Nanobody edits against an AbiEi antitoxin C-terminal domain-containing protein

The binder covers a surface where a leucine-bearing helix runs into a loop containing glutamine and proline, with exposed backbone and acidic side chains nearby. This surface belongs to an AbiEi antitoxin C-terminal domain-containing protein from Mycobacteriales. The binder is a nanobody (VHH) that meets it mainly through CDR2 and CDR3. All structures and outcomes here are computed, and none is measured experimentally.

Target sequence: MASYTHSRMRQGRDLVVDPQSHAGEVARFLNHVVRGPGRQDCWLWTGAIGSDGYGRFALRRGGWRQVGMVRPSRYALALALAGQPLPGEVRALHECDVTLCVRVVTEQELVAGVRPHVTAGTQRENMEQMVARGRGGGRPRLIARGAGLRARRERALALREAVRSGWDSAAVEEAMLGGQPRLW

Starting nanobody: QVQLQQSGGGLVQAGGSLRLSCAASGRTFDIAAVGWFRQAPGKEREFVGGIVRNVRLITYADSVRGRFTISRDDAKATVYLQMNSLKPEDTAVYYCATALGLGLLDRPENYDIWGQGTQVTVSS

Here is the predicted structure of the unmutated complex.
């Protein structure tokens, strides 16, 4: 029963990003990314932000009826796959808990101890990851006072503003914490 | 260099299950991807599924999607192929393979090191 349910529930569009044939699109994508200078820092999307606190990247492809919107984190995964299709049912997981993050850590970086940021997963794994991170070990929690979509979007907007003129580590940390000291 | 040791396989009735293992040793930190392939008598080698290590992408051929599951144990440097709801047409020699550089997963020529093969036989 469960073995064929996956294909029936597939709803997203596969995404292929080839650095050669999509070079202009990739350049436009990268122009919206500010990379943190530290070994463990996020790379932040600075383009459009949706009501859910995630980024939006507009692109046009042959065979598409209209300009499509994709999450920048999903675009980053497809770019890291260098032509290997990213299936529509695969979600971008934010191991760093930062919705604007587009960093896909390389194999060499993982071996060197850089923690993962954006990885591929299923909807179920995404839900389980969110629950498991409810008690973070030094980074701000996703849930702020009053929590929900509005708070997530406000944090994303603050982060985008914090890097408007380039990476500012103090401003980024303040945006992550909402300007309040840690109580634990 | 990388060495691969496959295990599992055997004879099973239709509807049954088997788990194949692919244990890597040596310079395993160089592995970018692991693929599973199979070859039935008189047929060309066909892609079953694969995993891209750093992004944690797992993908499957349409013929096995929903019935087969790839998983990994990073501590043991081992990738597994869980095969459920097996059919006689799944009968084949199954191979795992590793790629040191990332290319399309369903292309055998993109893989550098191949396991020895494991026979799976599904009786009707």
């Amino acid at each position: 029963m469960a073995s064929y349910t996956h294909s029936r529930m597939r709803q997203g569009r596969d995404l292929v990003v080839d650095p050669q044939s999509h070079a202009g699109e990739v350049a436009r994508f990268l122009n919206h990314v500010v990379r943190g200078p530290g070994r463990q820092d996020c790379w932040l999307w600075t383009g459009a932000i949706g009501s859910d606190g995630y980024g939006r990247f507009a692109l046009r492809r042959g065979g598409w009826r209209q300009v499509g919107m994709v999450r920048p984190s999903r675009y980053a995964l497809a770019l890291a796959l260098a032509g290997q299709p990213l299936p529509g049912e695969v979600r971008a997981l934010h191991e760093c808990d930062v919705t604007l993050c587009v960093r896909v850590v390389t194999e060499q970086e993982l071996v060197a101890g850089v923690r993962p940021h954006v990885t591929a997963g299923t909807q179920r794994e995404n839900m389980e990851q969110m629950v498991a991170r409810g008690r973070g070990g030094g980074r701000p929690r996703l849930i702020a006072r009053g929590a929900g979509l509005r708070a997530r979007r406000e944090r994303a907007l603050a982060l985008r503003e914090a890097v408007r003129s380039g990476w500012d580590s103090a401003a980024v940390e303040e945006a992550m914490l909402g300007g309040q000291p840690r109580l634990w | 260099q990388v060495q691969l040791q496959q295990s599992g396989g055997g004879l099973v009735q239709a509807g049954g299950s088997l788990r194949l293992s692919c244990a890597a040793s040596g310079r395993t930190f160089d592995i970018a991807a692991v693929g599973w392939f199979r070859q039935a008598p008189g047929k060309e080698r066909e892609f079953v599924g694969g995993i891209v290590r750093n992004v944690r992408l797992i993908t499957y051929a349409d013929s096995v999607r929903g019935r087969f599951t790839i998983s990994r144990d990073d501590a043991k440097a081992t990738v597994y192929l869980q095969m459920n709801s097996l059919k006689p047409e799944d009968t084949a020699v199954y191979y795992c393979a590793t790629a040191l550089g990332l290319g399309l997963l369903d292309r055998p020529e993109n893989y550098d090191i191949w396991g020895q093969g494991t026979q799976v036989t599904v009786s009707s």

Numbering is sequential along each chain and follows no antibody scheme. Each candidate is made from, and compared with, the best design so far, called the reference.

Candidate 1 carries p.Thr59Tyr in CDR2 and ranks better than the start. Threonine only grazes target Gln84 and Pro87. Tyrosine packs against both, reaches target Tyr4 and hydrogen-bonds to the backbone of target Pro85. The pose shifts: binder Leu57 gains target Ala120 and binder Arg65 gains target Thr5, while binder Val55 leaves target Leu81. The longer, hydroxyl-tipped side chain plausibly bridges a gap to the loop. This candidate becomes the reference.

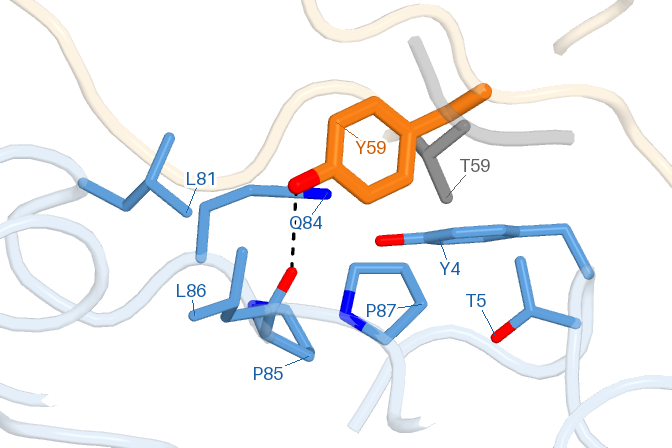
The p.Thr59Tyr edit, with the old side chain gray, the new one orange and target residues including Gln84, Pro85 and Pro87 blue. These views use one predicted model apiece and draw its polar contacts as dashes; the discussion ignores those that don't recur across predictions.

With p.Leu104Tyr in CDR3, candidate 2 ranks far worse. Leucine sits in light contact with target Gly83, Gln84 and Pro85. The tyrosine version has no reliably predicted pose, so its contacts are unknown. A large ring may be hard to accommodate beside this loop, and the edit is dropped.

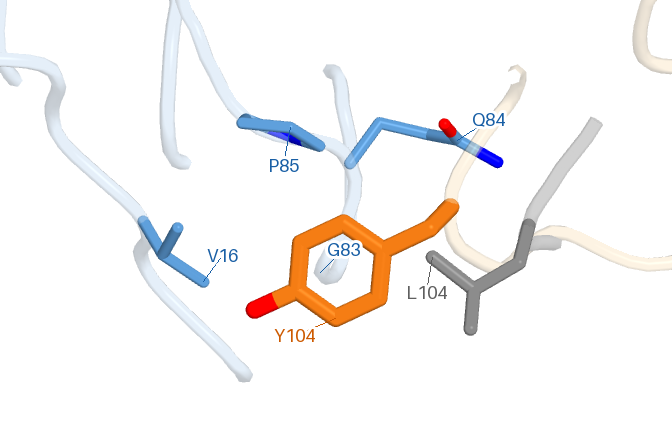
The p.Leu104Tyr edit beside target Val16, Gly83, Gln84 and Pro85.

Candidate 3 combines p.Gly103Leu and p.Leu104Ile in CDR3 and ranks worse. Binder position 103 still only skims target Gln84, while Ile104 settles against target Gly83. Binder Val55 regains target Leu81, but binder Asn54 loses its hydrogen bond to the backbone of target Val105, and the packing on target Tyr4 and Thr5 goes. The lost bond may explain the decline, which cannot be assigned to either edit. Neither is kept.

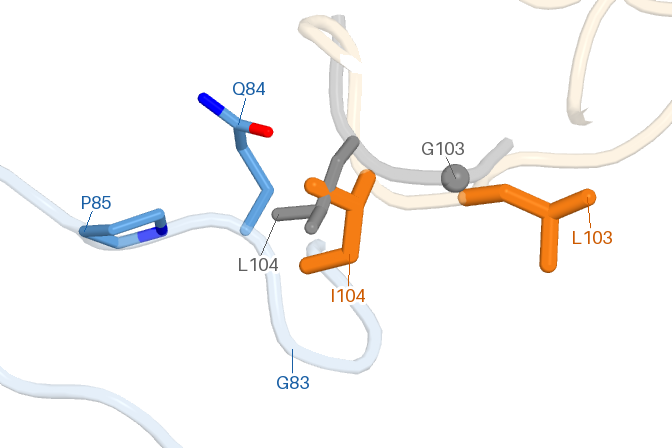
The p.Gly103Leu and p.Leu104Ile edits with target Gly83, Gln84 and Pro85.

Pairing p.Arg53Glu in CDR2 with p.Leu105Asn in CDR3 gives candidate 4, which ranks far worse. In the reference, binder Arg53 forms a salt bridge with target Glu107, and binder Leu105 meets target Gln84 through packing and a backbone hydrogen bond. No dependable pose emerges for the candidate. Repulsion between the glutamates and loss of leucine's nonpolar surface are both possible causes. The reference stands.

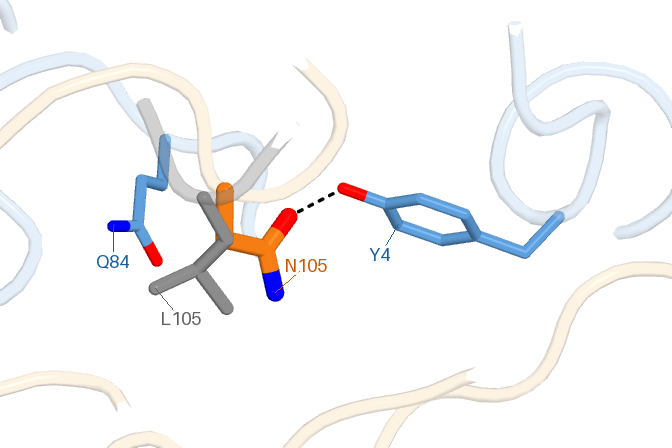
The p.Leu105Asn edit with target Tyr4 and Gln84.

Candidate 5, p.Leu57Phe in CDR2, ranks about level with the reference. Phenylalanine keeps leucine's contacts with target Leu81, Val90 and Ala120 and adds Gln84, Leu86 and Pro87. However, the pose moves, and binder Tyr59 loses its packing on target Tyr4 and Gln84 and its bond to Pro85. The gains and losses appear to cancel, and leucine stays.

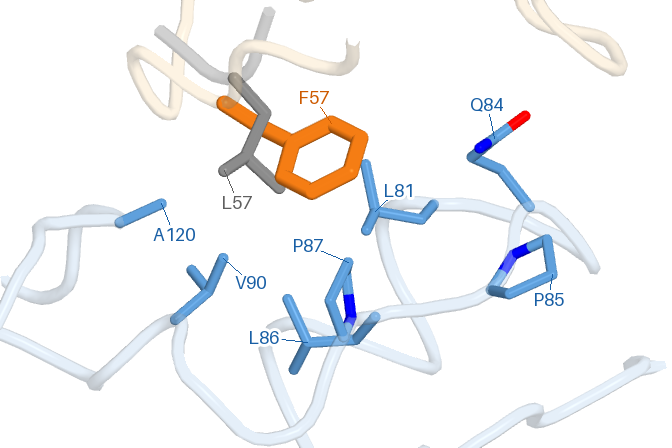
The p.Leu57Phe edit among target residues including Leu81, Pro87, Val90 and Ala120.

The CDR2 edits p.Asn54Tyr and p.Tyr59Trp together leave candidate 6 ranking far worse. They remove the side chains that hydrogen-bond to the target backbone at Val105 and Pro85, and the candidate cannot be placed with confidence. Bulkier rings may fail to reproduce those bonds, though the share of each edit is unknown. Both are discarded.

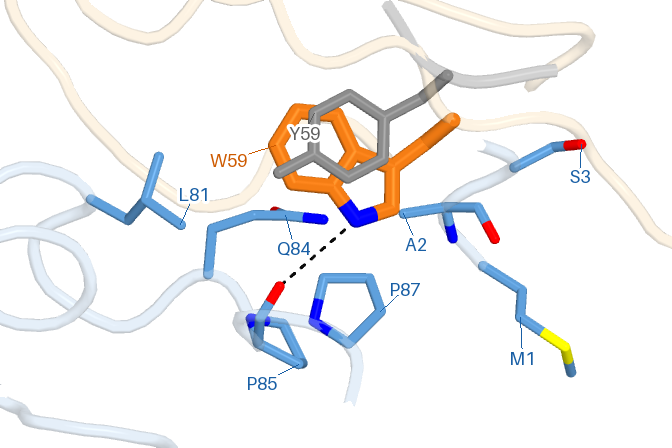
The p.Tyr59Trp edit with target residues including Leu81, Gln84, Pro85 and Pro87.

Candidate 7 makes the single edit p.Tyr59Ser and ranks far worse. Serine merely brushes target Gln84, without tyrosine's packing or its bond to target Pro85. The pose shifts, and binder Arg65 parts from target Thr5. A hydroxyl on so short a side chain probably cannot reach the loop backbone, so the reference keeps tyrosine.

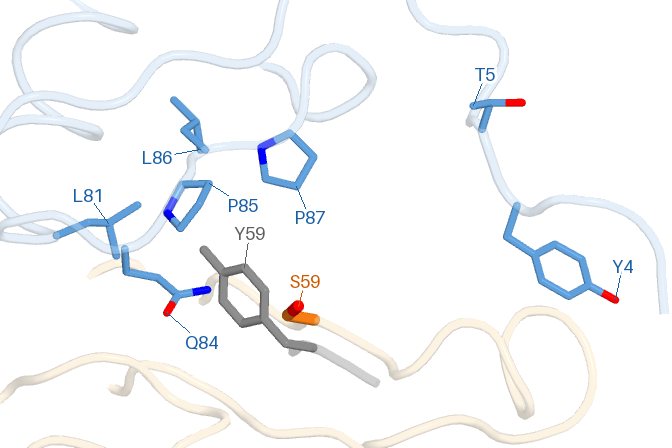
The p.Tyr59Ser edit near target residues including Tyr4, Gln84, Pro85 and Pro87.

Carrying p.Arg53Ser in CDR2 and p.Asp106Leu in CDR3, candidate 8 ranks far worse. Serine gives up the salt bridge and scarcely meets target Glu107. Leucine packs against target Tyr4, whereas aspartate only grazes target Ala2. In the shifted pose, binder Val55 loses target Leu77 and binder Tyr59 loses its packing on target Gln84 and Pro87. The new contact seems a poor trade for these losses, but the two edits' effects cannot be separated. Neither goes forward.

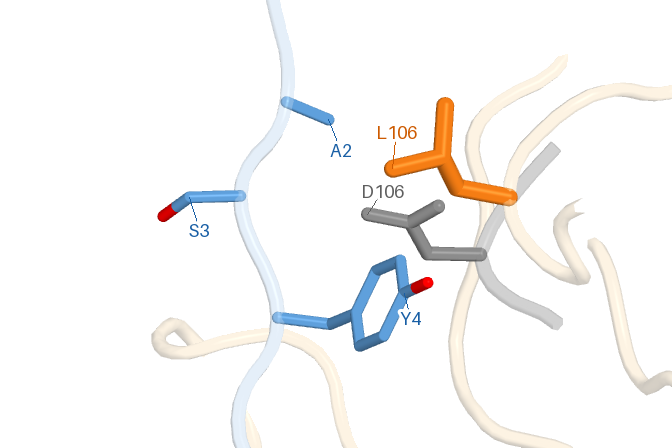
The p.Asp106Leu edit beside target Ala2, Ser3 and Tyr4.

In candidate 9 the edit is p.Leu105Ile in CDR3, and the design ranks worse. Isoleucine preserves the backbone hydrogen bond and packing with target Gln84, and binder Leu104 now packs there too. The contacts do not explain the decline. Leucine is retained.

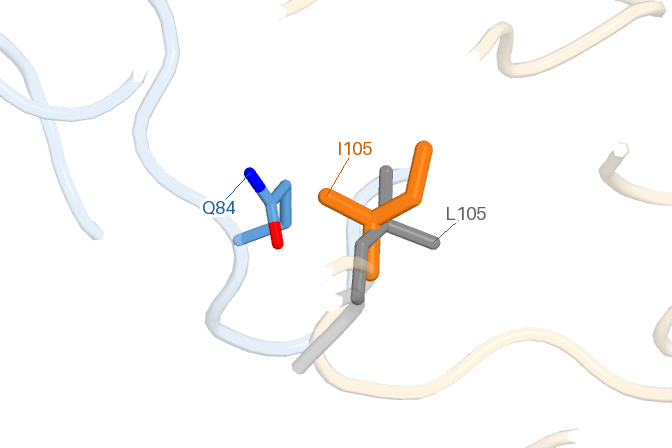
The p.Leu105Ile edit next to target Gln84.

Candidate 10 joins p.Leu104Ile with p.Leu105Phe and ranks far worse. The original CDR3 leucines lie along the target loop around Gln84, and no trustworthy pose is available for their replacements. Branching near the backbone at 104 or a ring at 105 might fit this loop poorly, but neither is tested alone. The reference is unchanged.

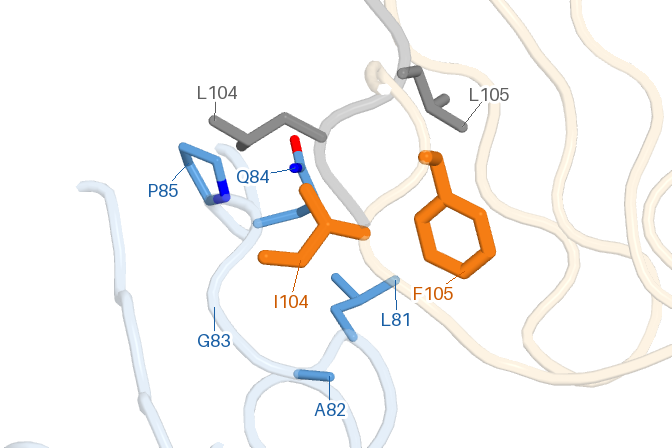
The p.Leu104Ile and p.Leu105Phe edits along target Leu81 through Pro85.

With p.Tyr59Asn, candidate 11 ranks far worse. Asparagine makes only faint contact with target Gln84 and Pro87 and lacks the bond to Pro85. As the pose shifts, binder Leu104 gains packing on target Gln84 and binder Arg65 loses target Thr5. Together with threonine and serine, this suggests that polarity without tyrosine's reach and ring is insufficient here. Tyrosine stays.

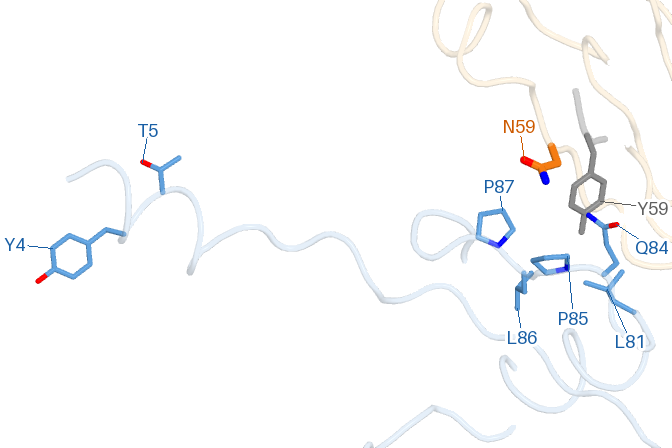
The p.Tyr59Asn edit with target residues including Tyr4, Gln84, Pro85 and Pro87.

Candidate 12 combines p.Arg53Thr and p.Val55Met in CDR2 and ranks better. Threonine still packs against target Glu107, without the salt bridge. Valine rests on target Leu77, while methionine extends to Ala80 and Leu81 on the same helix. Binder Tyr59 and Arg65 lose target Tyr4 and Thr5, respectively, so those contacts appear dispensable. A long, flexible side chain may cover the nonpolar helix more fully, though the gain belongs to the pair. Both edits enter the reference.

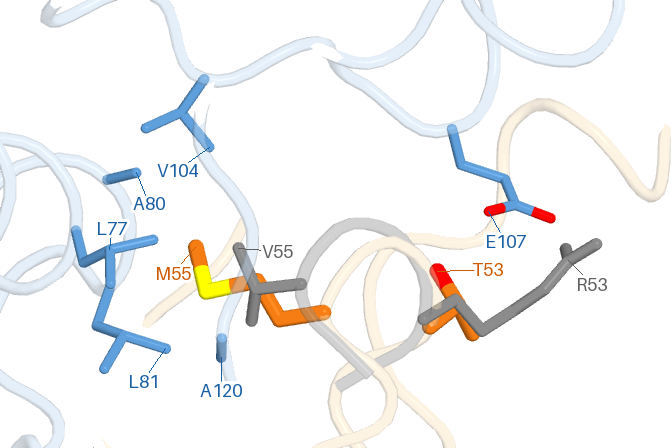
The p.Arg53Thr and p.Val55Met edits with target residues including Leu77, Ala80, Leu81 and Glu107.

The CDR1 edit p.Ile31Ala gives candidate 13, which ranks better. Both side chains hardly reach target Glu107, but the pose changes. Binder Phe29 releases target Gln108 and Val111, binder Asp30 takes up both, and binder Thr28 also meets Val111. The benefit is probably indirect, with the smaller residue letting CDR1 resettle on this helix. This candidate becomes the reference.

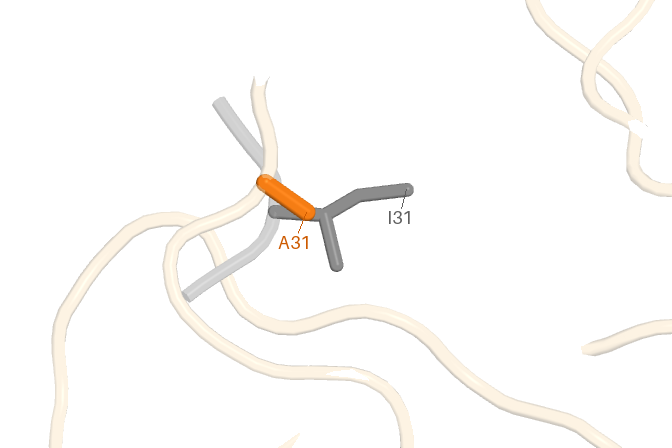
The p.Ile31Ala edit, with no target residue close enough to be drawn.

Candidate 14 carries p.Leu104Pro in CDR3 and ranks about the same. Leucine lightly touches target Gly83 and Gln84, whereas proline packs against Gly83. Elsewhere, binder Leu57 loses target Leu81. The compact ring seems tolerated without a net benefit and is not adopted.

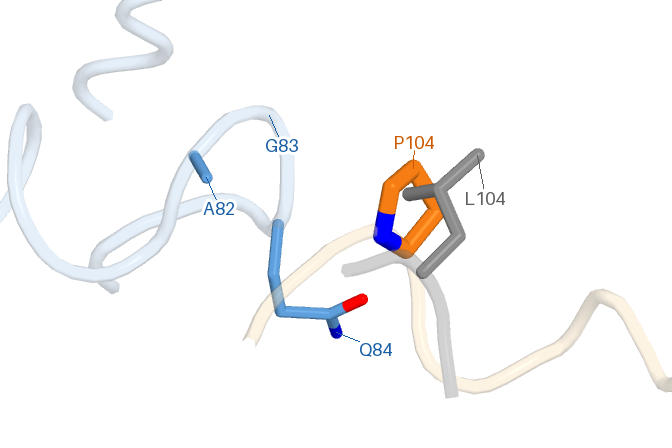
The p.Leu104Pro edit beside target Ala82, Gly83 and Gln84.

With p.Asn54Glu in CDR2, candidate 15 ranks far worse. Asparagine hydrogen-bonds to the backbone of target Val105 and, through its own backbone, to target Glu107. Glutamate keeps the packing on target Thr106 and Glu107 but loses these bonds, and binder Thr28 and Asp30 come away from the target helix. Its side chain cannot donate a hydrogen bond and brings negative charge near Glu107, either of which may contribute. Asparagine stays.

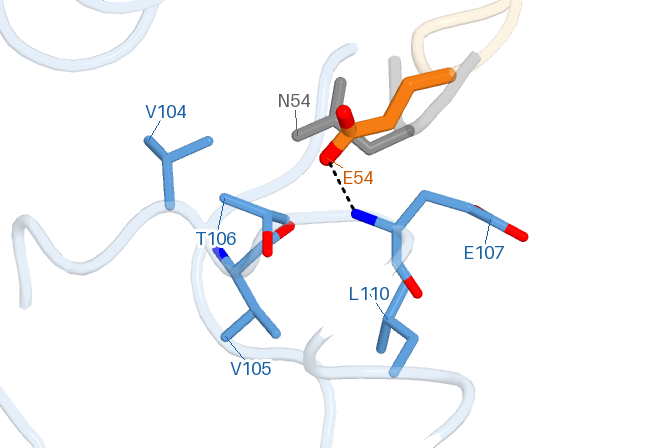
The p.Asn54Glu edit with target residues including Val105, Thr106 and Glu107.

The best design overall is candidate 13, carrying p.Ile31Ala, p.Arg53Thr, p.Val55Met and p.Thr59Tyr. It ranks far better than the start, and its interface is predicted with confidence.

Final nanobody: QVQLQQSGGGLVQAGGSLRLSCAASGRTFDAAAVGWFRQAPGKEREFVGGIVTNMRLIYYADSVRGRFTISRDDAKATVYLQMNSLKPEDTAVYYCATALGLGLLDRPENYDIWGQGTQVTVSS

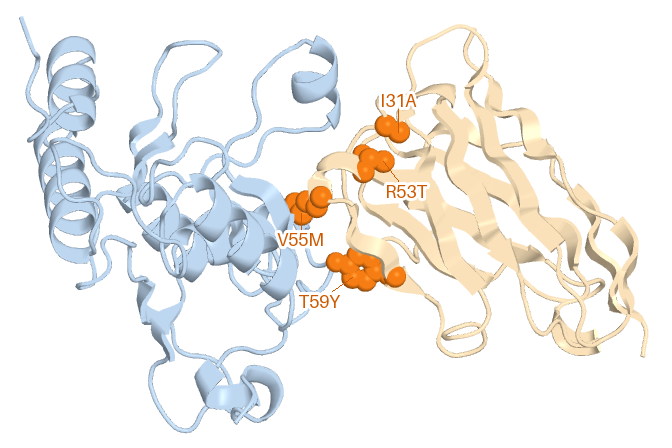
The whole final complex, with the target pale blue, the binder pale orange and side chains that differ from the start as orange spheres.

The predictions favor a binder whose CDR2 hydrogen-bonds to exposed target backbone and covers the neighboring nonpolar patch. Binder Asn54 supplies a short, neutral amide for target Val105, and binder Tyr59 supplies the ring and reach for target Gln84 and Pro85. Nonpolar binder residues Val52, Met55, Leu57 and Leu102 gather around target Leu81, with Met55 favored in combination with Thr53. A positive charge at 53 is not required in that setting, where binder framework Arg72 forms a salt bridge with target Glu107. Leucine is preferred at binder position 105, against target Gln84, and a small alanine at 31 accompanies CDR1 packing on target Gln108 and Val111.

The predictions disfavor short polar side chains at binder position 59, glutamate at 54, tyrosine at 104 and isoleucine at 105. Added packing from phenylalanine at 57 or proline at 104 comes with losses elsewhere and offers no predicted gain in binding.